# Side-chain changes in a minibinder

The target is a gamma-butyrobetaine hydroxylase-like N-terminal domain-containing protein from Gammaproteobacteria.

Target sequence: MTMTQIRPTDIILHQQSHELEIRFNDGQTYHYPAEFLRVYSPSAEVRGHWGQRAKLEVDKQDVNITELIPVGQYGVKIVFDDGHDSGIYDWDYLYDLGHKQALYWTKYLEKLHEAGHQRRPPAHREGS

Starting binder sequence: HNYFPFTKKEKKRFKKIVKKLKKKYGKKYSRKEIIEHAHFYLPFIARHIGEKGTVRRQRFKIDL

Backbone model:
């Protein structure tokens, strides 16, 4: 039994902006784009096993989260509108993804570039 | 980690969780250790803000 564990105290799923918001019991609040969660899904299909090459997920810019399913004591299964529902995200993993989001996102963009994949540019906004 | 202050409802629920943990683990772990772990089992609400701005509430409860 772990006597001090990270866990959510509040979760907001923003389907309009395609992001998940989690406040943890240490007071930190993180926002996760659905694309970020999708490409870092912990499922065997995406992550692979240690010692094996992780699958590079591409073309997930428009993905959204449709449902959250509590799993066991330590996590949540996240259901995406592209049909992916095999990723069980424990709270420690979500905390790490939130805390190191910029680093992980940079690494993902580097892997896309190395593989020759190009993401769409951000949509143009007036005045920018 | 710092924990959030409790509401009155959360304090009542927290006391019930501590009581259950003491019954199950009180011979193995100190009161301080049990109290710290009890925070893990507090329920919370996930809010789903849909495409039209409607809000659906989902209760996350972790059974002991």
């Amino acid at each position: 039994m772990t006597m001090t564990q990270i866990r959510p105290t509040d979760i907001i799923l923003h389907q309009q902006s395609h992001e998940l918001e989690i406040r943890f019991n240490d007071g930190q609040t993180y926002h996760y784009p659905a694309e970020f969660l999708r490409v870092y899904s912990p499922s065997a299909e995406v992550r692979g096993h240690w010692g094996q090459r992780a699958k590079l997920e591409v073309d997930k810019q428009d993905v959204n989260i449709t449902e959250l399913i509590p799993v066991g004591q330590y996590g949540v299964k996240i259901v995406f509108d592209d049909g992916h529902d095999s990723g069980i995200y424990d709270w420690d993993y979500l905390y790490d993804l939130g805390h190191k989001q910029a680093l992980y996102w940079t690494k993902y963009l580097e892997k896309l570039h190395e593989a020759g994949h190009q993401r769409r540019p951000p949509a143009h906004r007036e005045g920018s | 980690h710092n924990y959030f202050p409790f509401t009155k409802k959360e304090k009542k629920r927290f006391k019930k969780i501590v009581k259950k943990l003491k019954k199950k683990y009180g011979k193995k772990y100190s009161r301080k250790e049990i109290i710290e772990h009890a925070h893990f089992y507090l329920p919370f609400i996930a809010r789903h803000i849909g495409e039209k701005g409607t809000v659906r509430r989902q209760r996350f409860k972790i059974d002991l």

All structures and binding effects described here are computed predictions, not measurements.

## The first strand and the second helix

Trial 1 makes the change Ile45Thr in the binder's first strand, where isoleucine only grazes target Asp10 and Ile11. The variant is predicted to be a stronger binder than the starting design and becomes the reference, the best design so far, on which further changes are made. Threonine is just as peripheral, and binder Leu42 loses a backbone hydrogen bond to target Arg7, so the contacts do not explain the gain.

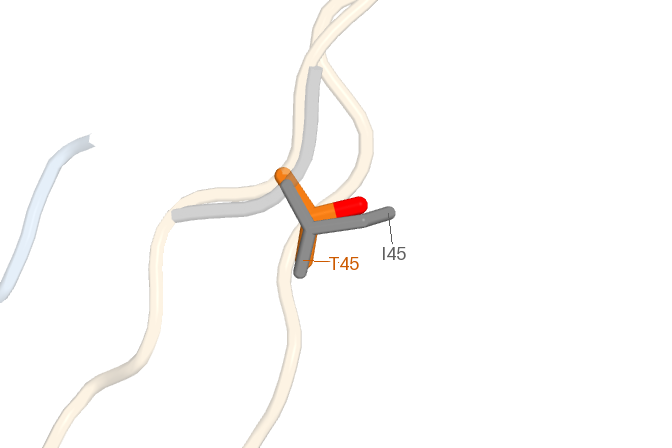
Ile45Thr, with the old side chain gray and the new one orange; target residues, blue in close-ups, are too distant to appear here. The close-ups each come from a single predicted structure, whose polar contacts are dashed; the text counts only contacts that most of the models share.

Trial 2 tests His39Asn in the second helix, where histidine makes a backbone hydrogen bond to target Arg7. In short, predicted binding is far worse. No reliable bound arrangement emerges, and since asparagine could form the same backbone bond, the cause is unclear.

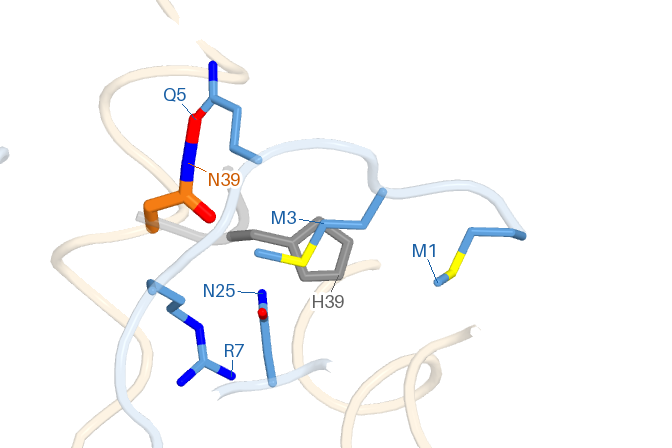
His39Asn, with target Met1, Met3, Gln5, Arg7 and Asn25.

Trial 3 combines His39Met/Phe40Asn/Gly50Phe. Binder His39 bonds to target Arg7, its neighbor Phe40 rests against target Gln5, Arg7, Gln73 and Trp91, and Gly50 in the first strand brushes target Gln15 and Gln16. For this variant, binding is expected to deteriorate sharply. The binder cannot be placed with confidence. Lost aromatic packing may contribute, but the three effects cannot be separated.

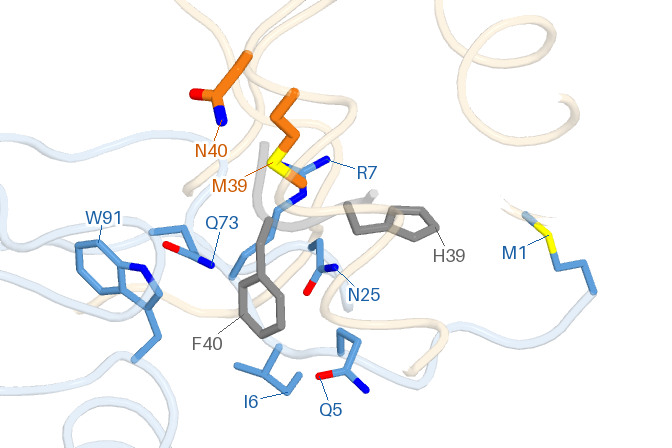
His39Met/Phe40Asn laid onto the reference pose, with target residues including Gln5, Arg7, Gln73 and Trp91.

Trial 4, His37Glu, replaces a second-helix histidine that lies against target Tyr74. The computed effect is highly unfavorable for binding. The complex is too uncertain to read, though a carboxylate plausibly suits the tyrosine ring less well than histidine does.

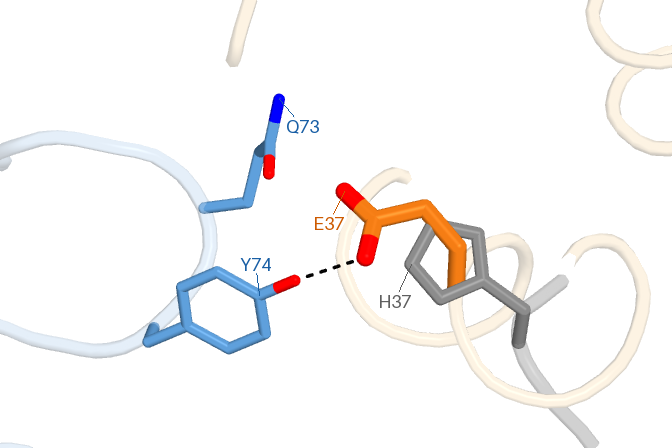
His37Glu, with target Gln73 and Tyr74.

## The paired strand and the amino-terminal loop

Trial 5 introduces Phe6Ser/Ala46Ile/Ile49Leu. Phe6, in the binder's amino-terminal loop, skims target Arg7. In the first strand, Ala46 meets target Ile11, while Ile49 covers target Ile12 and pairs with the backbone of Leu13 and Gln15. Grafting these changes onto the reference loosens its predicted grip.

Ser6 has no lasting contact. Ile46 and Leu49 keep the earlier partners and also reach target Leu68 and His14, respectively. However, binder His48 leaves target Leu68, and binder Phe4 leaves target Asp26 and Gly27. The added packing may thus come at the expense of existing contacts.

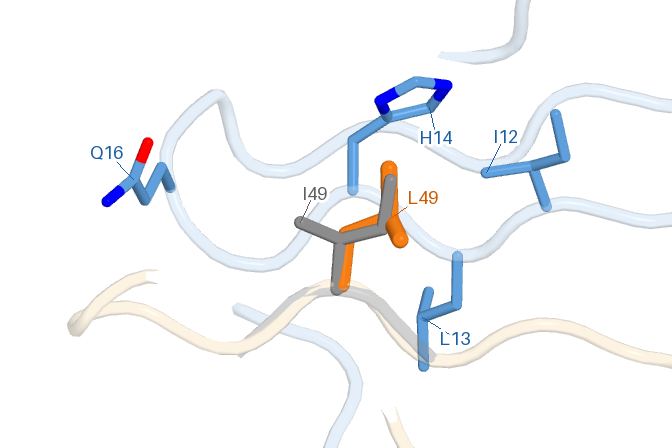
Ile49Leu, with target Ile12, Leu13, His14 and Gln16.

Trial 6 makes Phe44Val/Thr45Asn/Lys52Phe. In the first strand, Phe44 nestles among target Pro8, Thr9, Ile11 and Trp91, while Thr45 hardly reaches target Asp10 and Ile11. Binder loop residue Lys52 grazes target Gln16. The variant is predicted to be a much weaker binder than the reference. Its placement is unresolved. Valine may be too small for the largely nonpolar site that phenylalanine fills, although the other changes could also matter.

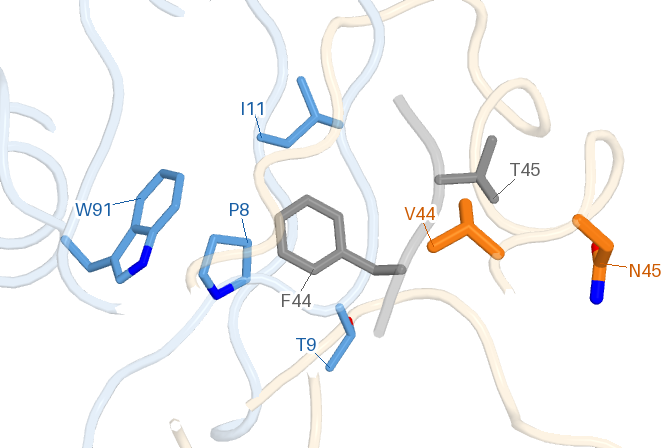
Phe44Val/Thr45Asn laid onto the reference pose, with target Pro8, Thr9, Ile11 and Trp91.

Trial 7 tests Phe4Glu/His39Glu/Leu42Trp. Binder Phe4 lies over target Asp26 and Gly27, while binder His39 and loop residue Leu42 engage target Arg7 through a backbone hydrogen bond and packing, respectively. In brief, expected binding is much worse. There is no dependable complex to inspect. Repulsion between binder Glu4 and target Asp26 is one possible cause, and crowding by tryptophan is another.

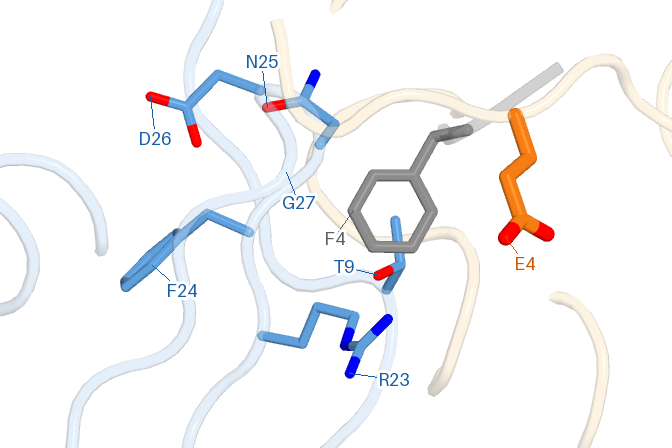
Phe4Glu laid onto the reference pose, with target residues including Arg23, Asn25, Asp26 and Gly27.

Trial 8 combines Phe4Lys/Glu36Arg/Lys52Asp. Phe4 covers target Asp26 and Gly27, Glu36 in the second helix leans on target Gln5, and Lys52 brushes target Gln16. For this variant, modelled binding improves, and all three changes enter the reference.

Lys4 pairs with the backbone of target Asn25 and touches Gly27, although its positive charge lies near target Arg23. Arg36 spans target Met3 and Gln5, and Asp52 stays marginal. Binder His39 also gains a hydrogen bond to the backbone of target Met3 and contact with Thr4. A closer hold on the target's amino-terminal segment may help, but no single change can take the credit.

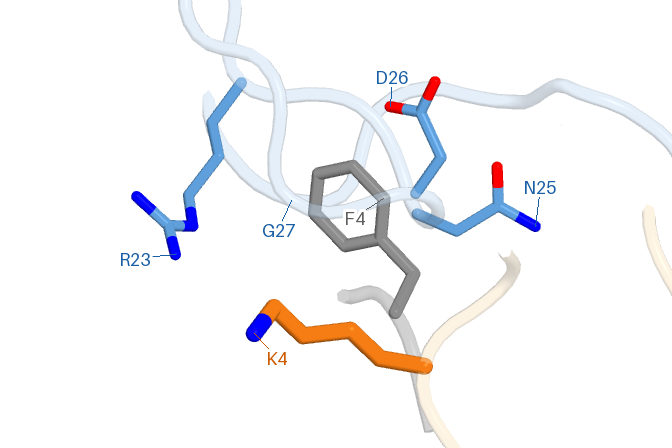
Phe4Lys, with the old binder laid onto the new pose beside target Arg23, Asn25, Asp26 and Gly27.

## The loops flanking the first strand

Trial 9, Glu51Asn, alters a loop residue that touches target Gln15, makes a backbone hydrogen bond to Gln16 and also bonds to Asn64. The predicted effect on binding is strongly unfavorable. No trustworthy pose results, but the shorter, uncharged asparagine may be unable to maintain the link to target Asn64.

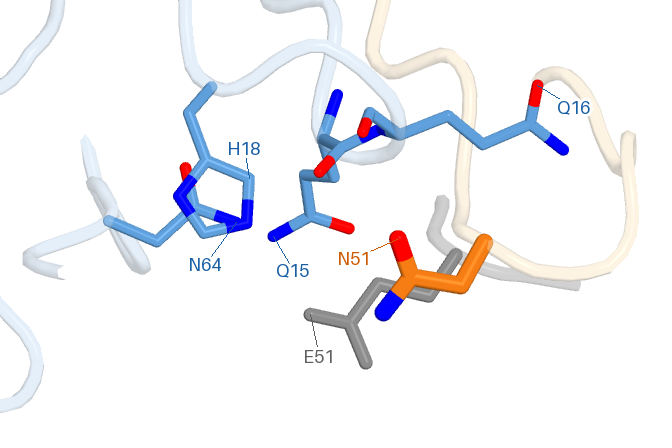
Glu51Asn, with target Gln15, Gln16, His18 and Asn64.

Trial 10, Leu42Glu, replaces the leucine that rests on target Arg7 from the loop before the strand. Adding this change to the reference greatly loosens its computed grip. Glutamate could in principle pair with arginine, yet it finds no stable partner. The binder shifts: its Tyr25, Tyr29 and His37 engage target Met3, while its His1 and Tyr3 lose packing. Leucine's nonpolar contact with the arginine apparently matters more here than an opposite charge.

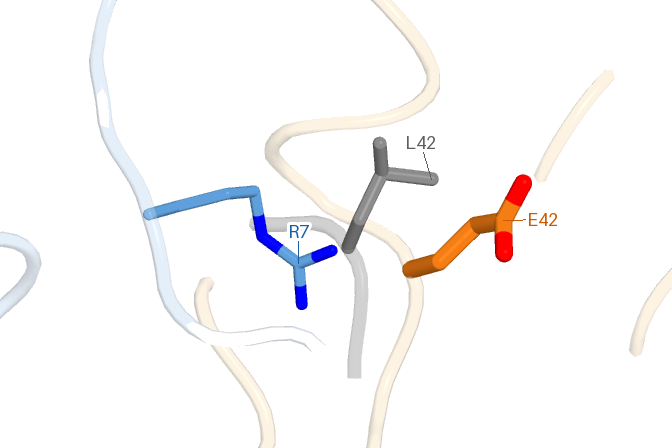
Leu42Glu, with target Arg7.

## The second helix and the hairpin

Trial 11 tests His39Glu alone. The histidine now bonds to the backbone of target Met3 and lies along Met3, Thr4 and Gln5. The variant is predicted to bind comparably to the reference and is not kept. Glu39 retains this packing, hydrogen-bonds to target Thr4 and Gln5, and makes a backbone bond to target Arg7. These bonds may compensate for histidine's. The result points toward the other changes in trial 7, although the reference has since changed.

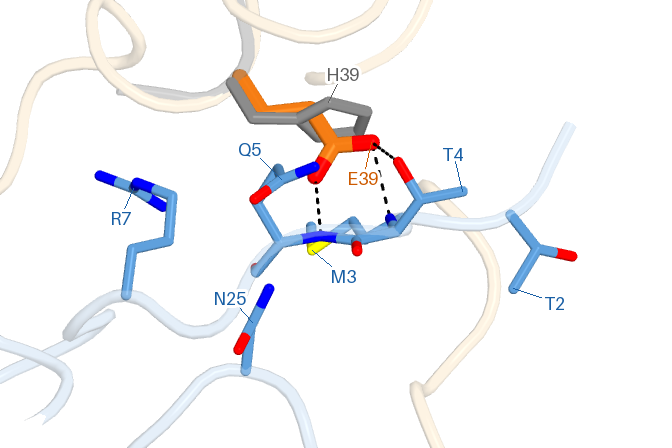
His39Glu, with target residues including Met3, Thr4, Gln5 and Arg7.

Trial 12 isolates Ala46Ile, where the strand's alanine meets target Ile11. In short, no real change in binding is predicted, and alanine stays. Ile46 touches the same residue, and binder Thr45 gains a backbone bond to it, but binder His48 loses target Leu13 and Leu68. Gains and losses plausibly cancel.

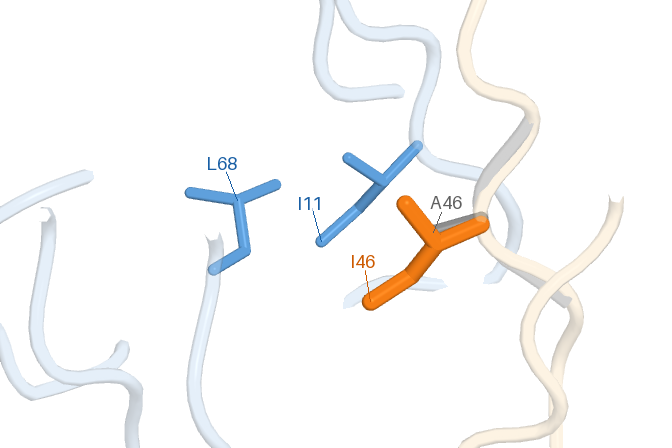
Ala46Ile, with target Ile11 and Leu68.

Trial 13 makes Phe40Asn alone, replacing the helix's ring set against target Gln5, Gln73, Tyr74 and Trp91. For this variant, binding is expected to deteriorate. Asn40 only skims target Gln5, the binder moves, and its His1 and Tyr3 lose packing. A small polar amide probably cannot cover this partly aromatic surface.

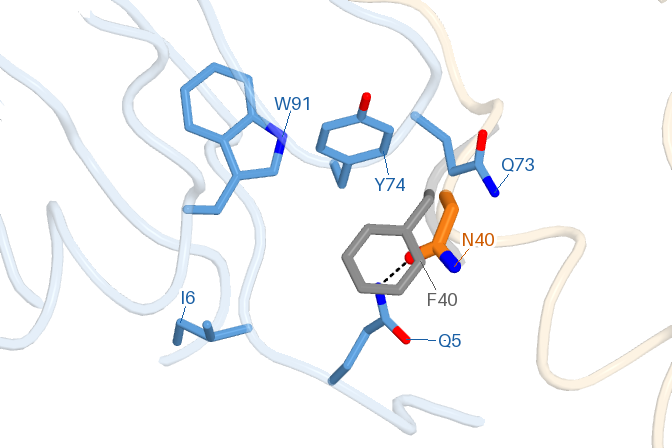
Phe40Asn, with target Gln5, Ile6, Gln73, Tyr74 and Trp91.

Trial 14 introduces Gly53Glu in the second strand, where glycine scarcely meets target Gln16. The modelled effect is very unfavorable for binding. The binder's position is uncertain, and so slight a contact does not explain the loss. Glycine may permit a backbone shape that the hairpin needs.

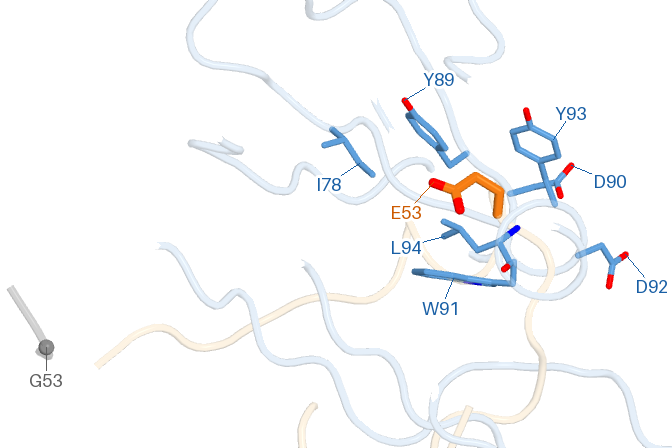
Gly53Glu laid onto the reference pose, with target residues including Tyr89, Asp90, Trp91 and Asp92.

Trial 15 combines His39Trp/Phe40Lys/Gly50Phe. His39 lines target Met3 through Gln5, Phe40 sits against target Gln5, Gln73, Tyr74 and Trp91, and Gly50 grazes target Gln15 and Gln16. Grafting these changes onto the reference severely weakens its predicted hold. No convincing complex emerges. Removing the Phe40 ring probably contributes, as in trial 13, and the bulk added at positions 39 and 50 may compound the loss.

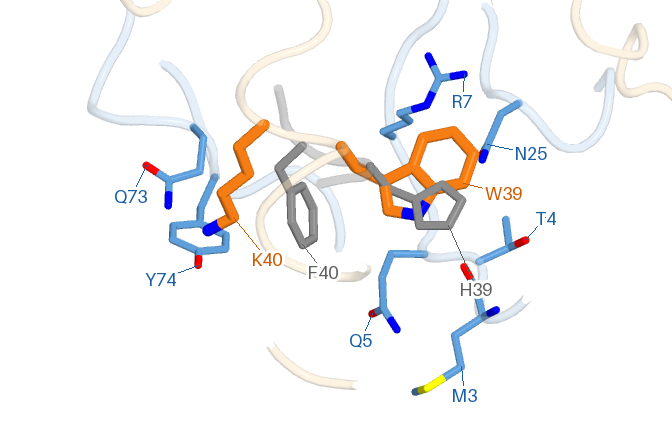
His39Trp/Phe40Lys laid onto the reference pose, with target residues including Met3, Gln5, Gln73 and Tyr74.

## The outer loops and neighboring sites

Trial 16, Lys4Leu, replaces the loop lysine that pairs with the backbone of target Asn25, touches Gly27 and sits near Arg23. The variant is predicted to be a stronger binder and becomes the reference. Leu4 keeps the backbone bond and covers both target Asp26 and Gly27, while binder Tyr3 gains a hydrogen bond to the backbone of target Thr4. Leucine probably relieves repulsion from the arginine while supplying useful packing.

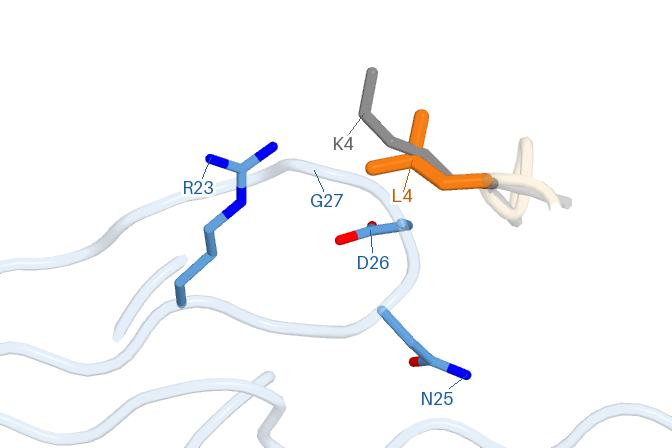
Lys4Leu, with target Arg23, Asn25, Asp26 and Gly27.

Trial 17 tests Lys32Leu/Ile49Arg/Asp52Leu. Lys32 in the second helix touches target Met3, Ile49 covers target Ile12 and pairs with Leu13 and Gln15, and Asp52 brushes target Gln16. In brief, computed binding is far worse. The variant cannot be positioned reliably. A charged arginine may fit poorly against target Ile12, but that change is not tested alone.

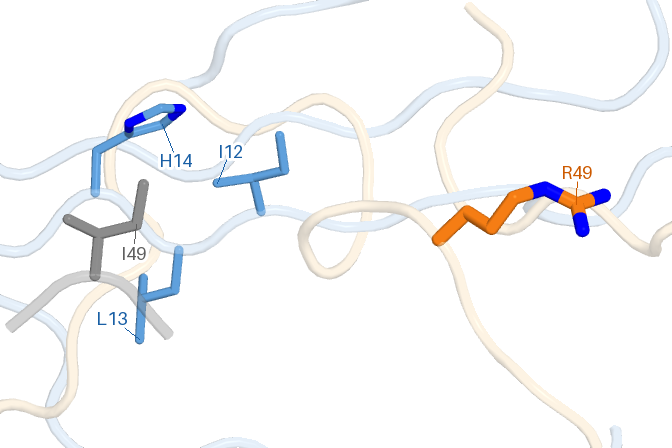
Ile49Arg laid onto the reference pose, with target Ile12, Leu13 and His14.

## The interface as a whole

The best design comes from trial 16 and carries Phe4Leu/Glu36Arg/Ile45Thr/Lys52Asp relative to the start. It is predicted to bind far better than the starting design, through a confidently modelled interface.

Final binder sequence: HNYLPFTKKEKKRFKKIVKKLKKKYGKKYSRKEIIRHAHFYLPFTARHIGEDGTVRRQRFKIDL

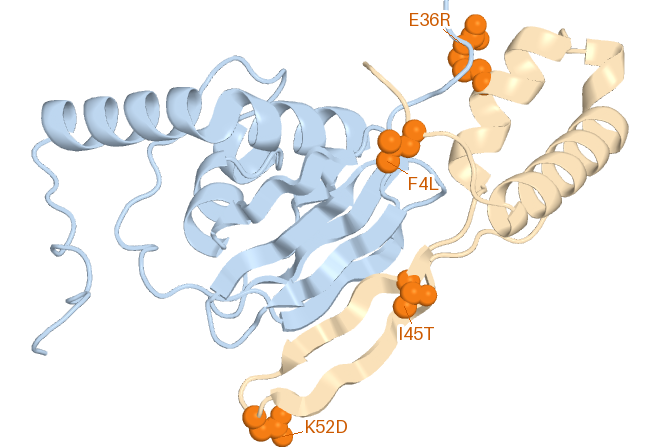
The final complex, with the target pale blue, the binder pale orange and side chains that differ from the start as orange spheres.

The predictions favor a binder whose first strand pairs with the target backbone at Ile11, Leu13 and Gln15, with nonpolar Phe44 and Ile49 packing alongside and threonine rather than isoleucine at position 45. Binder Phe40, Phe44 and Phe60 gather around target Trp91, though only Phe40 is tested alone. Salt bridges from binder Arg47 and Arg56 to target Asp10 and Glu67, respectively, accompany this core but are untested.

Around the core, the predictions favor leucine over lysine at binder position 4 near target Arg23, and leucine over glutamate at position 42 beside target Arg7. They also favor keeping the binder's His37 ring, the long acidic Glu51 and the flexible Gly53. Position 39 accepts histidine or glutamate, and enlarging Ala46 to isoleucine brings no net gain. The changes to avoid, on this computed evidence, are a short asparagine at binder position 39, 40 or 51 and a glutamate at 37, 42 or 53.